# Fitting an antibody to ribosomal protein L30

The surface our binder covers is an arginine-rich helix, the loop that follows it, and a neighbouring strand and helix. It belongs to 50S ribosomal protein L30 from Gemmatimonadota, possibly just one domain of that protein. The binder is an antibody Fv.

Target sequence: MARNPVVGRQGPGHRAATIPAESEAKTLDVRQTRSSIGHPDTMRRTLRALGIRHHQQTVRVTNTESIRGMLYKVRHLIEVTPA

Starting design: VH: EVQLVESGGGLIQPGGSLRLSCVVSGFTISLYAMSWIRQAPGKGLEWVSVIFVSGSTHYADSVKGRFTISRDSSQNTLYLQMNSLRAEDTAVYYCARNYGFFDAWGQGTLVTVSS VL: DIQMTQSPSPLSASVGDRVTITCQASQDISDDLNWYQQKPGKAPKLLIHDASKLEAGVPSRFSGSGSGTDFTFTISSLQPEDIATYYCQQDNSDVYTFGGGTKVEIK

A model of the two together, with the target as the first chain:
């Protein structure tokens, strides 16, 4: 524990998801990796429209322009992988 | 300006089939999760089914295997196919926009299942 | 399934009274609890979502609180137009469940 004591491990534990282009994958697996608590209602509404309600839940979606737009809105709360 | 209008209800004998429709305006149905909720005469509200943007669906246990939720994006319409109807399916059926909470509702269509 | 127990039912009160309705979930549902008003012959109307967030256009005399398993809906000063049945509903799972309803009547 001889590390910098001021900067504990309090920073964000997750970075924004990279959303594959349609040419990279036709289908995506989307998993919520962070809680939506304390985030704007629009993010929460977007996750629920996708069928995601809580941590670790995964849904499979078609990689359309509309879906990528939805995923972008919640990119800090999710992980996106080619399916 | 959001409107949801259900239709297709009526009187049917047990074991019969009906398809309910819900035409929406003021939003594009394929960009939202949608649900059917029903209410038996003089009783409380019961959620029936949901379809998510992904196309994933879920059903109440009481209707699993008998009811199918679907949508047609080109007609901006939600459907509920009801098969093997029973007396306990008698209810007003509402369609609703689903954010987990139901922020917009139709006025409902009555389904009566009776001999 | 998550059971929602709502009380009291029914409820009689006078105009101007504070009205309190409770809703209890059979398991922890965080703040995933919503409140609806239904007037006779009409579709339900969303009043409150996520336990305490007032829907746009809903009068400020309506409020909600709670988290976990115990939730409260309050009308601070009952008005004649508030005669209705009130429902709670959880959305912590994709099998949504409603409370049994509380019919609010004016004495």
């Amino acid at each position: 524990m001889a590390r910098n004591p001021v900067v504990g491990r309090q920073g964000p534990g997750h970075r924004a998801a990279t959303i594959p282009a349609e040419s990279e994958a036709k289908t995506l697996d989307v998993r919520q990796t962070r809680s939506s608590i304390g985030h704007p209602d629009t993010m929460r509404r977007t996750l629920r429209a996708l069928g995601i309600r809580h941590h670790q839940q995964t849904v499979r979606v078609t990689n359309t322009e509309s879906i990528r737009g939805m995923l972008y809105k919640v990119r800090h709360l999710i992980e996106v992988t080619p399916a | 300006e959001v409107q949801l209008v259900e239709s297709g209800g009526g009187l049917i004998q047990p074991g019969g089939s009906l398809r309910l429709s819900c035409v929406v305006s003021g939003f594009t149905i394929s960009l939202y999760a949608m649900s059917w909720i029903r209410q038996a005469p003089g009783k409380g509200l019961e959620w029936v089914s949901v379809i998510f943007v992904s196309g994933s669906t879920h059903y109440a246990d009481s209707v699993k295997g008998r009811f199918t939720i679907s949508r047609d994006s080109s007609q901006n319409t939600l459907y509920l196919q009801m098969n093997s109807l029973r007396a306990e399916d008698t209810a007003v059926y509402y369609c609703a926009r689903n954010y987990g909470f139901f922020d917009a509702w139709g006025q409902g269509t009555l389904v009566t299942v009776s001999s | 399934d998550i059971q929602m127990t709502q009380s009291p039912s029914p409820l009689s009160a006078s105009v101007g009274d504070r009205v309190t309705i409770t809703c209890q979930a059979s398991q922890d549902i965080s703040d995933d609890l919503n409140w609806y008003q239904q007037k006779p012959g009409k579709a339900p109307k969303l009043l409150i979502h996520d336990a305490s967030k007032l829907e746009a256009g809903v009068p400020s005399r309506f409020s909600g609180s709670g988290s976990g398993t115990d939730f409260t809906f309050t009308i601070s000063s009952l008005q004649p137009e508030d005669i209705a049945t009130y429902y709670c509903q959880q959305d912590n799972s994709d099998v949504y469940t409603f409370g049994g309803g509380t019919k609010v009547e004016i004495k």

H: and L: mark the binder's heavy and light chains, and residues without a prefix are the target's. Numbering is sequential along each chain and follows no antibody scheme. Every structure and every effect on binding here is computed, not measured. Each mutant is made from the running best and compared with it.

## 1. H:L31Y and L:S93V

H:L31, in CDR-H1, grazes A49, S66 and M70, while L:S93, in CDR-L3, has a backbone hydrogen bond with R53. If we make H:L31Y and L:S93V, do we lose predicted affinity?

Yes, it falls, and the mutant has no reliable placement on the target. Tyrosine may be too bulky, or valine may disturb its loop; we cannot tell which matters.

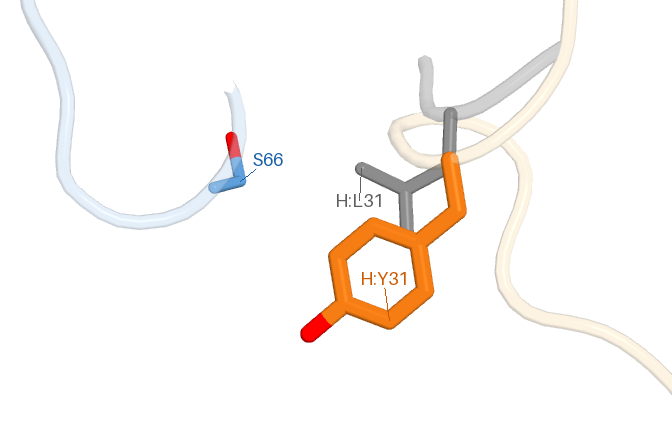
H:L31Y beside S66, with the old side chain gray, the new one orange and the target's residues blue. Dashes in these pictures mark polar contacts in a single prediction; the text follows the consensus of the predictions, so the two can differ.

## 2. H:S30E and H:Y99N

H:S30 has no lasting contact. H:Y99, in CDR-H3, rests on R45 and makes a backbone hydrogen bond with R48. Are H:S30E and H:Y99N worth making?

Probably, yes: a gain in binding is predicted. H:E30 hydrogen-bonds to S66, and H:N99 has a backbone hydrogen bond with R45. H:L31 settles on S66 and H:S54 bonds to the L50 backbone, while salt bridges from H:D103 to R45, L:D31 to R44 and L:D50 to R48 disappear. The new heavy-chain contacts seem to outweigh those losses. Both changes enter the running best.

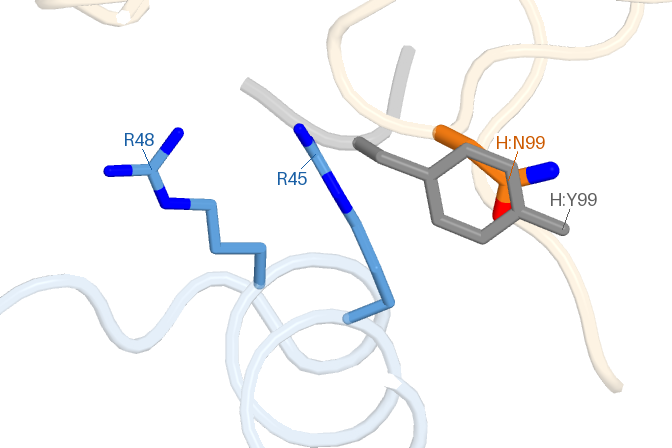
H:Y99N with R45 and R48.

## 3. H:G100H

H:G100 only brushes R45. Is predicted binding tighter or looser after H:G100H?

Looser. Yet the histidine lies against R45 and R48 and hydrogen-bonds to R48, so the contacts do not explain the loss. Perhaps the ring fits awkwardly in this loop.

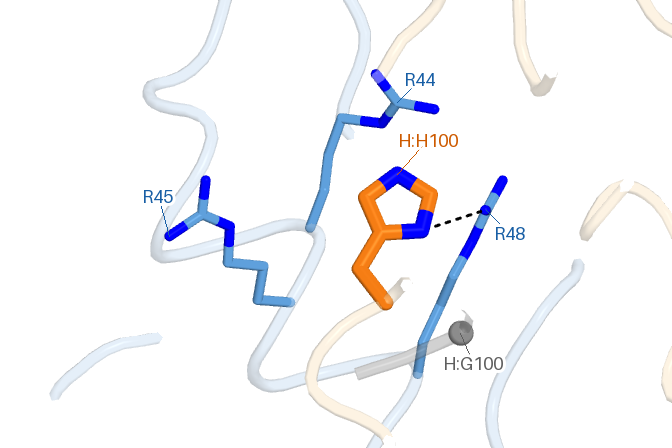
H:G100H with R44, R45 and R48.

## 4. H:A33E

H:A33 sits at the edge of contact with A49. Does H:A33E show enhanced predicted affinity over the running best?

No, it is greatly diminished, and the binder's position becomes uncertain. An acid sounds attractive near arginines, but this spot faces an alanine and may lack room for a long, charged side chain.

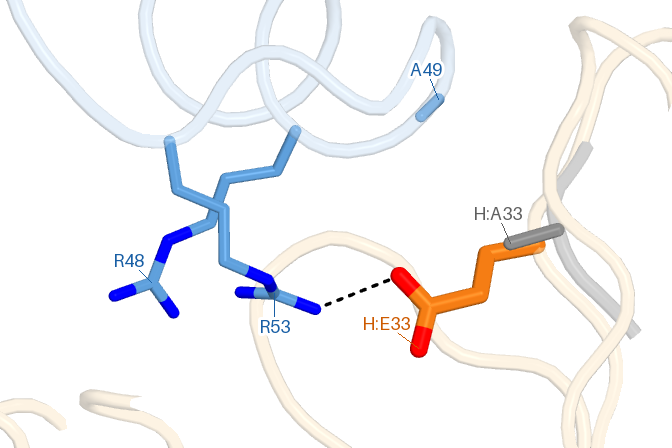
H:A33E with R48, A49 and R53.

## 5. L:S93K

L:S93 still has its backbone hydrogen bond with R53. How does L:S93K alter the way the binder recognises the target?

Predicted recognition worsens, and no dependable complex emerges. Lysine brings a positive charge toward an arginine, so repulsion is plausible, though the earlier mutant with uncharged valine here also lost ground.

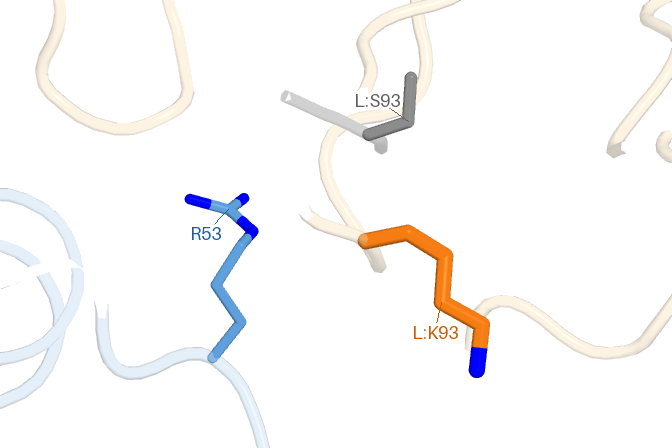
L:S93K beside R53.

## 6. H:L31W and L:D91L

H:L31 now rests on S66 and M70. L:D91 forms salt bridges with R45 and R48, and backbone hydrogen bonds with R48 and R53. Do H:L31W and L:D91L cost us predicted affinity?

Yes, a great deal, and the mutant cannot be placed with confidence. Tryptophan may crowd the helix, and leucine cannot pair with arginine charges. Either could be responsible.

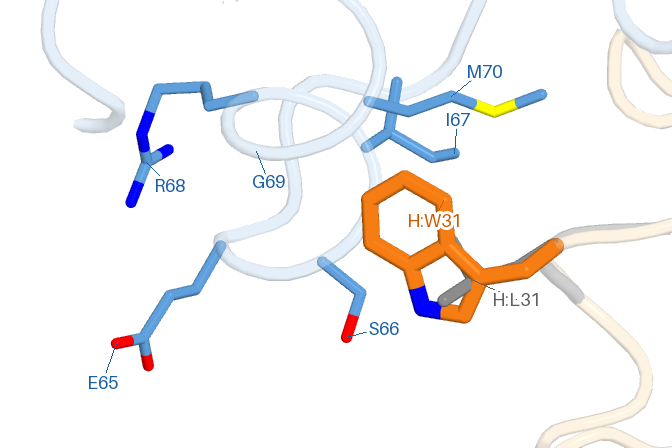
H:L31W, with the mutant laid onto the earlier design's pose, beside target residues E65 through M70.

## 7. H:L31T

The leucine at H:31 still lies against S66 and M70. Is H:L31T worth a try?

Probably, yes; binding is predicted to improve. Threonine keeps both partners, and neighbouring H:E30 now reaches I67. A shorter side chain may let CDR-H1 sit closer to the helix, which would also fit the results with aromatic rings here. H:L31T is carried forward.

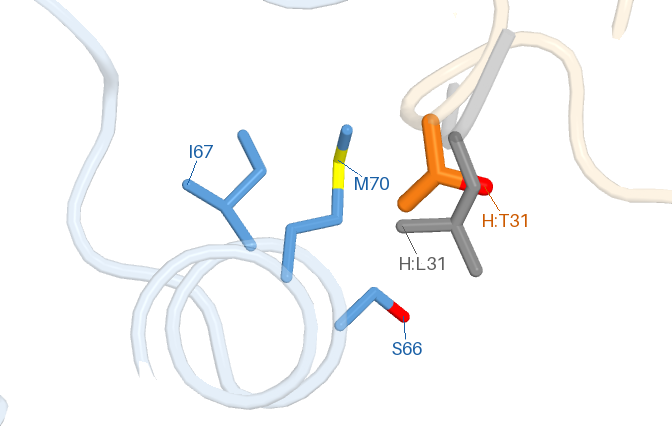
H:L31T with S66, I67 and M70.

## 8. H:E30G and L:K53R

In the running best, H:E30 hydrogen-bonds to T64 and lies against T64 and I67. L:K53, in CDR-L2, forms a salt bridge with D41. Should we expect tighter or looser binding after H:E30G and L:K53R?

Much looser, by prediction. L:R53 preserves the bridge, but H:G30 holds nothing steadily. H:T31 leaves S66 and M70, and H:N99 loses its bond with R45. Suspicion falls on the missing glutamate, although the pair cannot prove it.

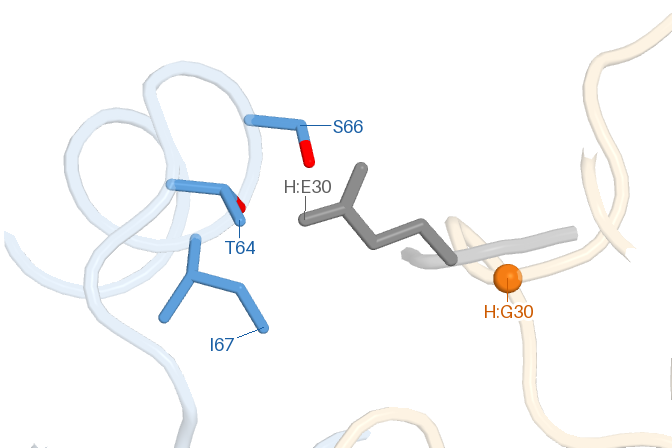
H:E30G with T64, S66 and I67.

## 9. H:F52V

H:F52, in CDR-H2, covers R48, A49 and G51. Does H:F52V have higher predicted affinity than the running best?

No, far lower, with no convincing binding position. Alanine and glycine leave a shallow surface that a flat ring can cover. Valine is also hydrophobic, but probably too short to do so.

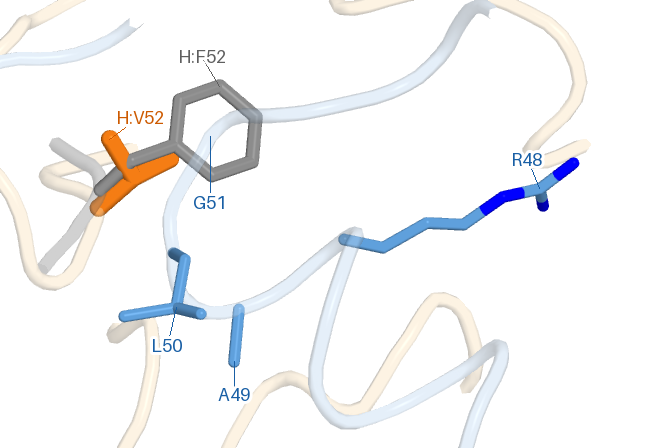
H:F52V with R48, A49, L50 and G51.

## 10. H:E30Q

H:E30 retains its hold on T64 and I67. What does H:E30Q do to recognition of the target?

It is predicted to worsen. Glutamine makes no lasting contact, and H:T31 again leaves S66 and M70. The two side chains are nearly the same size, so the carboxylate, a stronger hydrogen-bond acceptor, seems to be what anchors this loop.

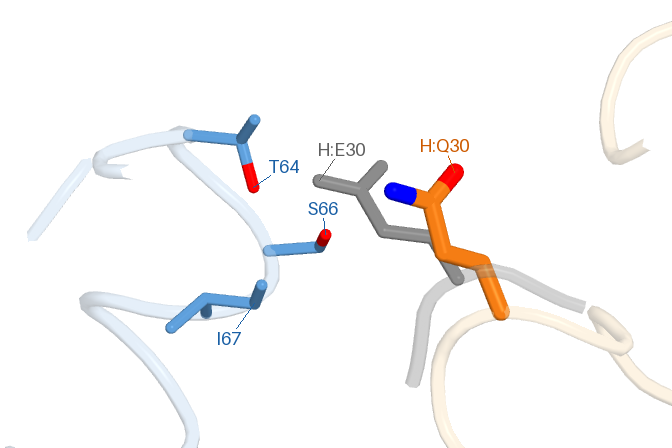
H:E30Q with T64, S66 and I67.

## 11. H:E30G and L:S93T

H:E30 meets T64 and I67, and L:S93 has its backbone bond with R53. If we make H:E30G and L:S93T, does predicted affinity drop?

Yes, sharply. L:T93 keeps the bond with R53, whereas H:G30 merely skims I67 and H:T31 loses S66 and M70. The repeated loosening of CDR-H1 points to the glycine, without clearing the threonine.

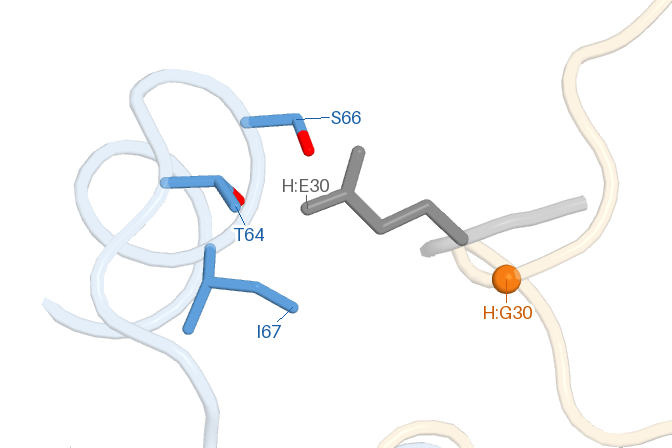
H:E30G with T64, S66 and I67.

## 12. H:E30R and L:D91G

H:E30 touches T64 and I67, while L:D91 engages R45, R48 and R53. Is it worth making H:E30R and L:D91G?

Probably not; binding is predicted to fall steeply. The binder shifts, leaving H:R30 without a steady partner and L:G91 hardly reaching R53. H:T31 loses S66 and M70, and H:F52 loses R48. New contacts from H:N99 to R45 and R48, and a salt bridge from L:D31 to R44, do not compensate. Removing acids from two separate parts of the interface probably unseats it.

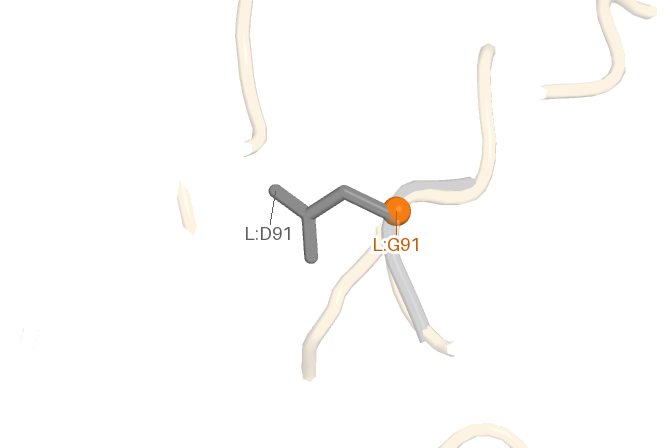
L:D91G, with the old binder laid onto the new pose and no target residue close enough to be drawn.

## 13. H:F52N

The ring of H:F52 spans R48, A49 and G51. Is modelled binding tighter or looser with H:F52N?

Far looser, and the complex has no trustworthy arrangement. Polar asparagine fares as poorly as nonpolar valine, suggesting that the broad ring is what counts.

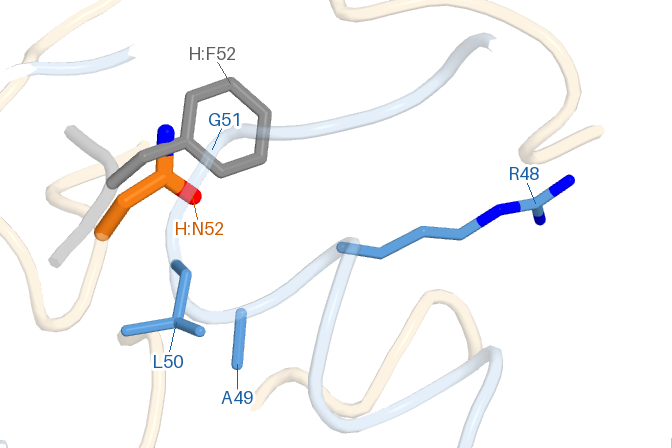
H:F52N with R48, A49, L50 and G51.

## 14. H:S54T

H:S54 hydrogen-bonds to the L50 backbone through both its own backbone and its side chain, and rests on V59. Does H:S54T enhance predicted affinity over the running best?

No, it greatly diminishes it. Threonine only grazes L50, R60 and V61. H:E30 loses its T64 bond and I67 contact, and H:F52 loses R48. H:N99 gains R45 and L:D31 bridges to R44, but L:K53 also nears that like-charged arginine. The extra methyl group probably spoils a close fit against the target's backbone.

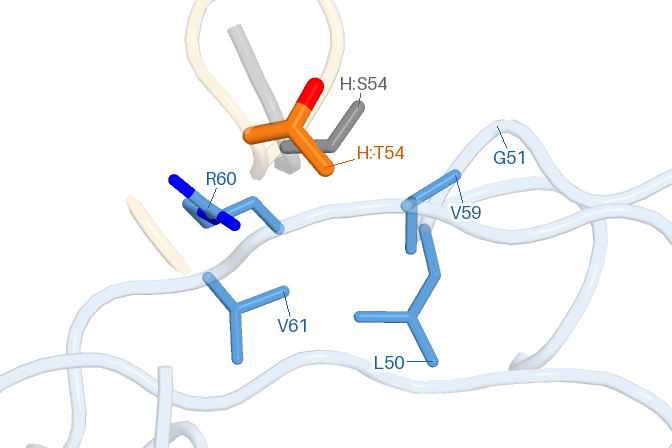
H:S54T with L50, G51, V59, R60 and V61.

## 15. H:G100D and H:D103E

H:G100 is just within reach of R45, and H:D103 now has no steady partner. How do H:G100D and H:D103E alter recognition?

Predicted recognition improves. H:D100 lies against R48 and forms a salt bridge with it, while H:E103 stays out of steady contact. H:N99 gains packing on R45, though the bridges from L:D32 to R44 and L:D91 to R45 go. A compact acid plausibly suits these arginines better than histidine does, but the changes are not tested separately. Both are kept.

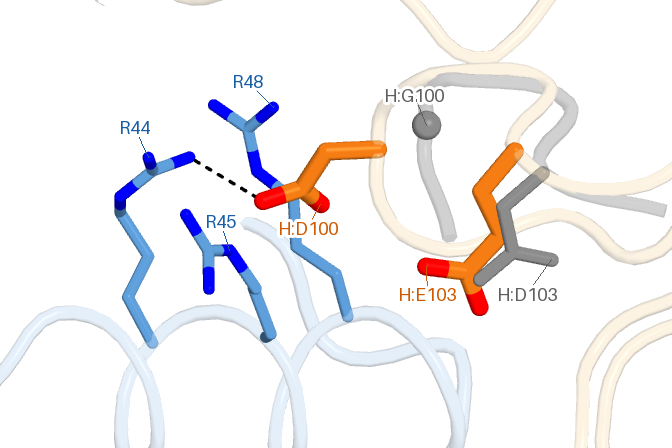
H:G100D and H:D103E with R44, R45 and R48.

## 16. H:S56I

H:S56, in CDR-H2, makes glancing contact with G51. Do we lose predicted affinity with H:S56I?

No, we gain it. Isoleucine packs against V59 on the target's strand, probably burying nonpolar surface that serine cannot cover. This mutant becomes the running best.

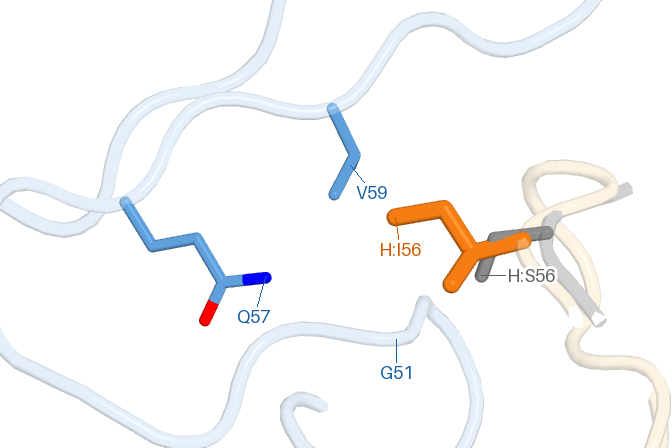
H:S56I with G51, Q57 and V59.

## 17. L:Y96W

L:Y96, in CDR-L3, lightly touches R53. Is L:Y96W worth making?

Probably not; a large fall in binding is predicted. Tryptophan does press against R53, and H:D100 gains a salt bridge with that arginine. However, L:N92 loses its backbone bond with R53, and H:E30 no longer packs on T64 and I67. The larger ring may nudge the binder enough to loosen distant contacts.

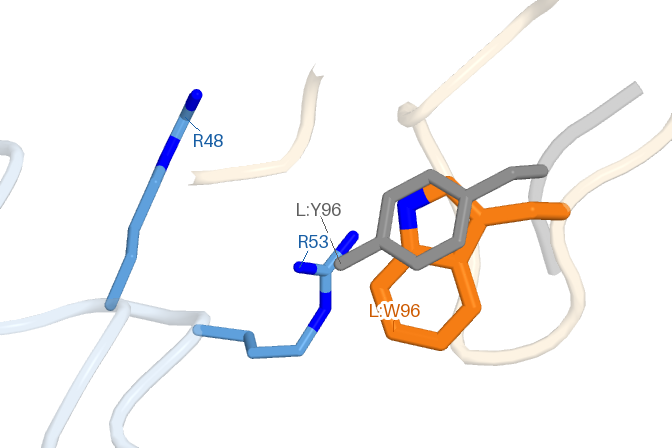
L:Y96W with R48 and R53.

## 18. H:Y32N and H:F101Y

H:Y32 has no steady contact, and H:F101 rests on R45. Is predicted binding tighter or looser after H:Y32N and H:F101Y?

Tighter. H:N32 has no steady partner either, and H:Y101 only brushes R44 and R45. H:N99 gains packing on A49, while H:E30 stops packing on T64 and H:D100 on R48. These contacts do not explain the gain or say which change deserves credit. Both are carried forward.

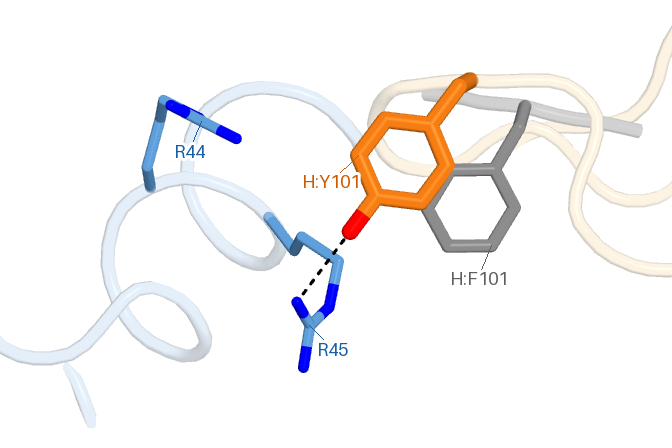
H:F101Y with R44 and R45.

## What this target wants from a binder

That last mutant is the best design overall. It is predicted to bind far better than the start, with a confidently modelled interface. It carries H:S30E, H:L31T, H:Y32N, H:S56I, H:Y99N, H:G100D, H:F101Y and H:D103E, and its light chain is unchanged.

Final design: VH: EVQLVESGGGLIQPGGSLRLSCVVSGFTIETNAMSWIRQAPGKGLEWVSVIFVSGITHYADSVKGRFTISRDSSQNTLYLQMNSLRAEDTAVYYCARNNDYFEAWGQGTLVTVSS VL: DIQMTQSPSPLSASVGDRVTITCQASQDISDDLNWYQQKPGKAPKLLIHDASKLEAGVPSRFSGSGSGTDFTFTISSLQPEDIATYYCQQDNSDVYTFGGGTKVEIK

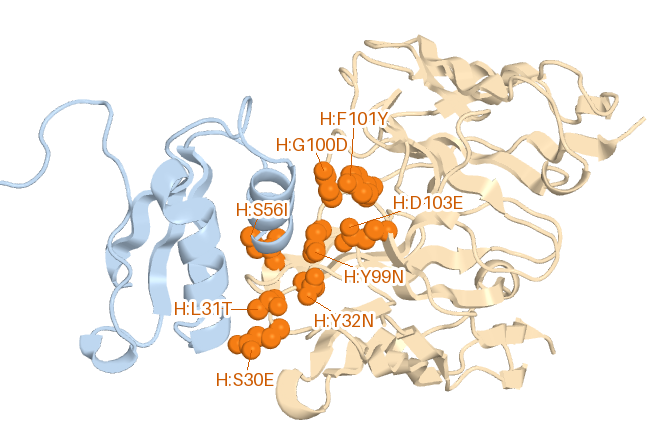
The whole final complex, with the target pale blue, the binder pale orange and side chains that differ from the start as orange spheres.

In CDR-H1, the predictions favor glutamate at H:30, hydrogen-bonding to T64 and S66, and compact threonine at H:31 against S66 and M70. In CDR-H2 they favor a broad ring at H:52 over R48 and G51, a slim serine at H:54 against the L50 backbone, and hydrophobic isoleucine at H:56 on V59. H:V53, never varied, nestles among A49, L50, I67 and M70.

Around the arginines, the favored design has well-placed acids: H:D100 pairs with R44 and R48, L:D50 with R44, and L:D94 with R53. H:N99 packs on R45 and A49, L:D91 through L:S93 hold R53 with backbone hydrogen bonds, and L:K53 pairs with D41.

The predictions discourage replacing H:E30 or H:F52, enlarging H:S54 or L:Y96, and putting glutamate at H:33, histidine at H:100 or lysine at L:93. Aromatic rings at H:31 and loss of the acid at L:91 also look unfavorable, though both are seen only in paired changes. On this surface, a new contact appears to help only when the rest of the binder stays well seated.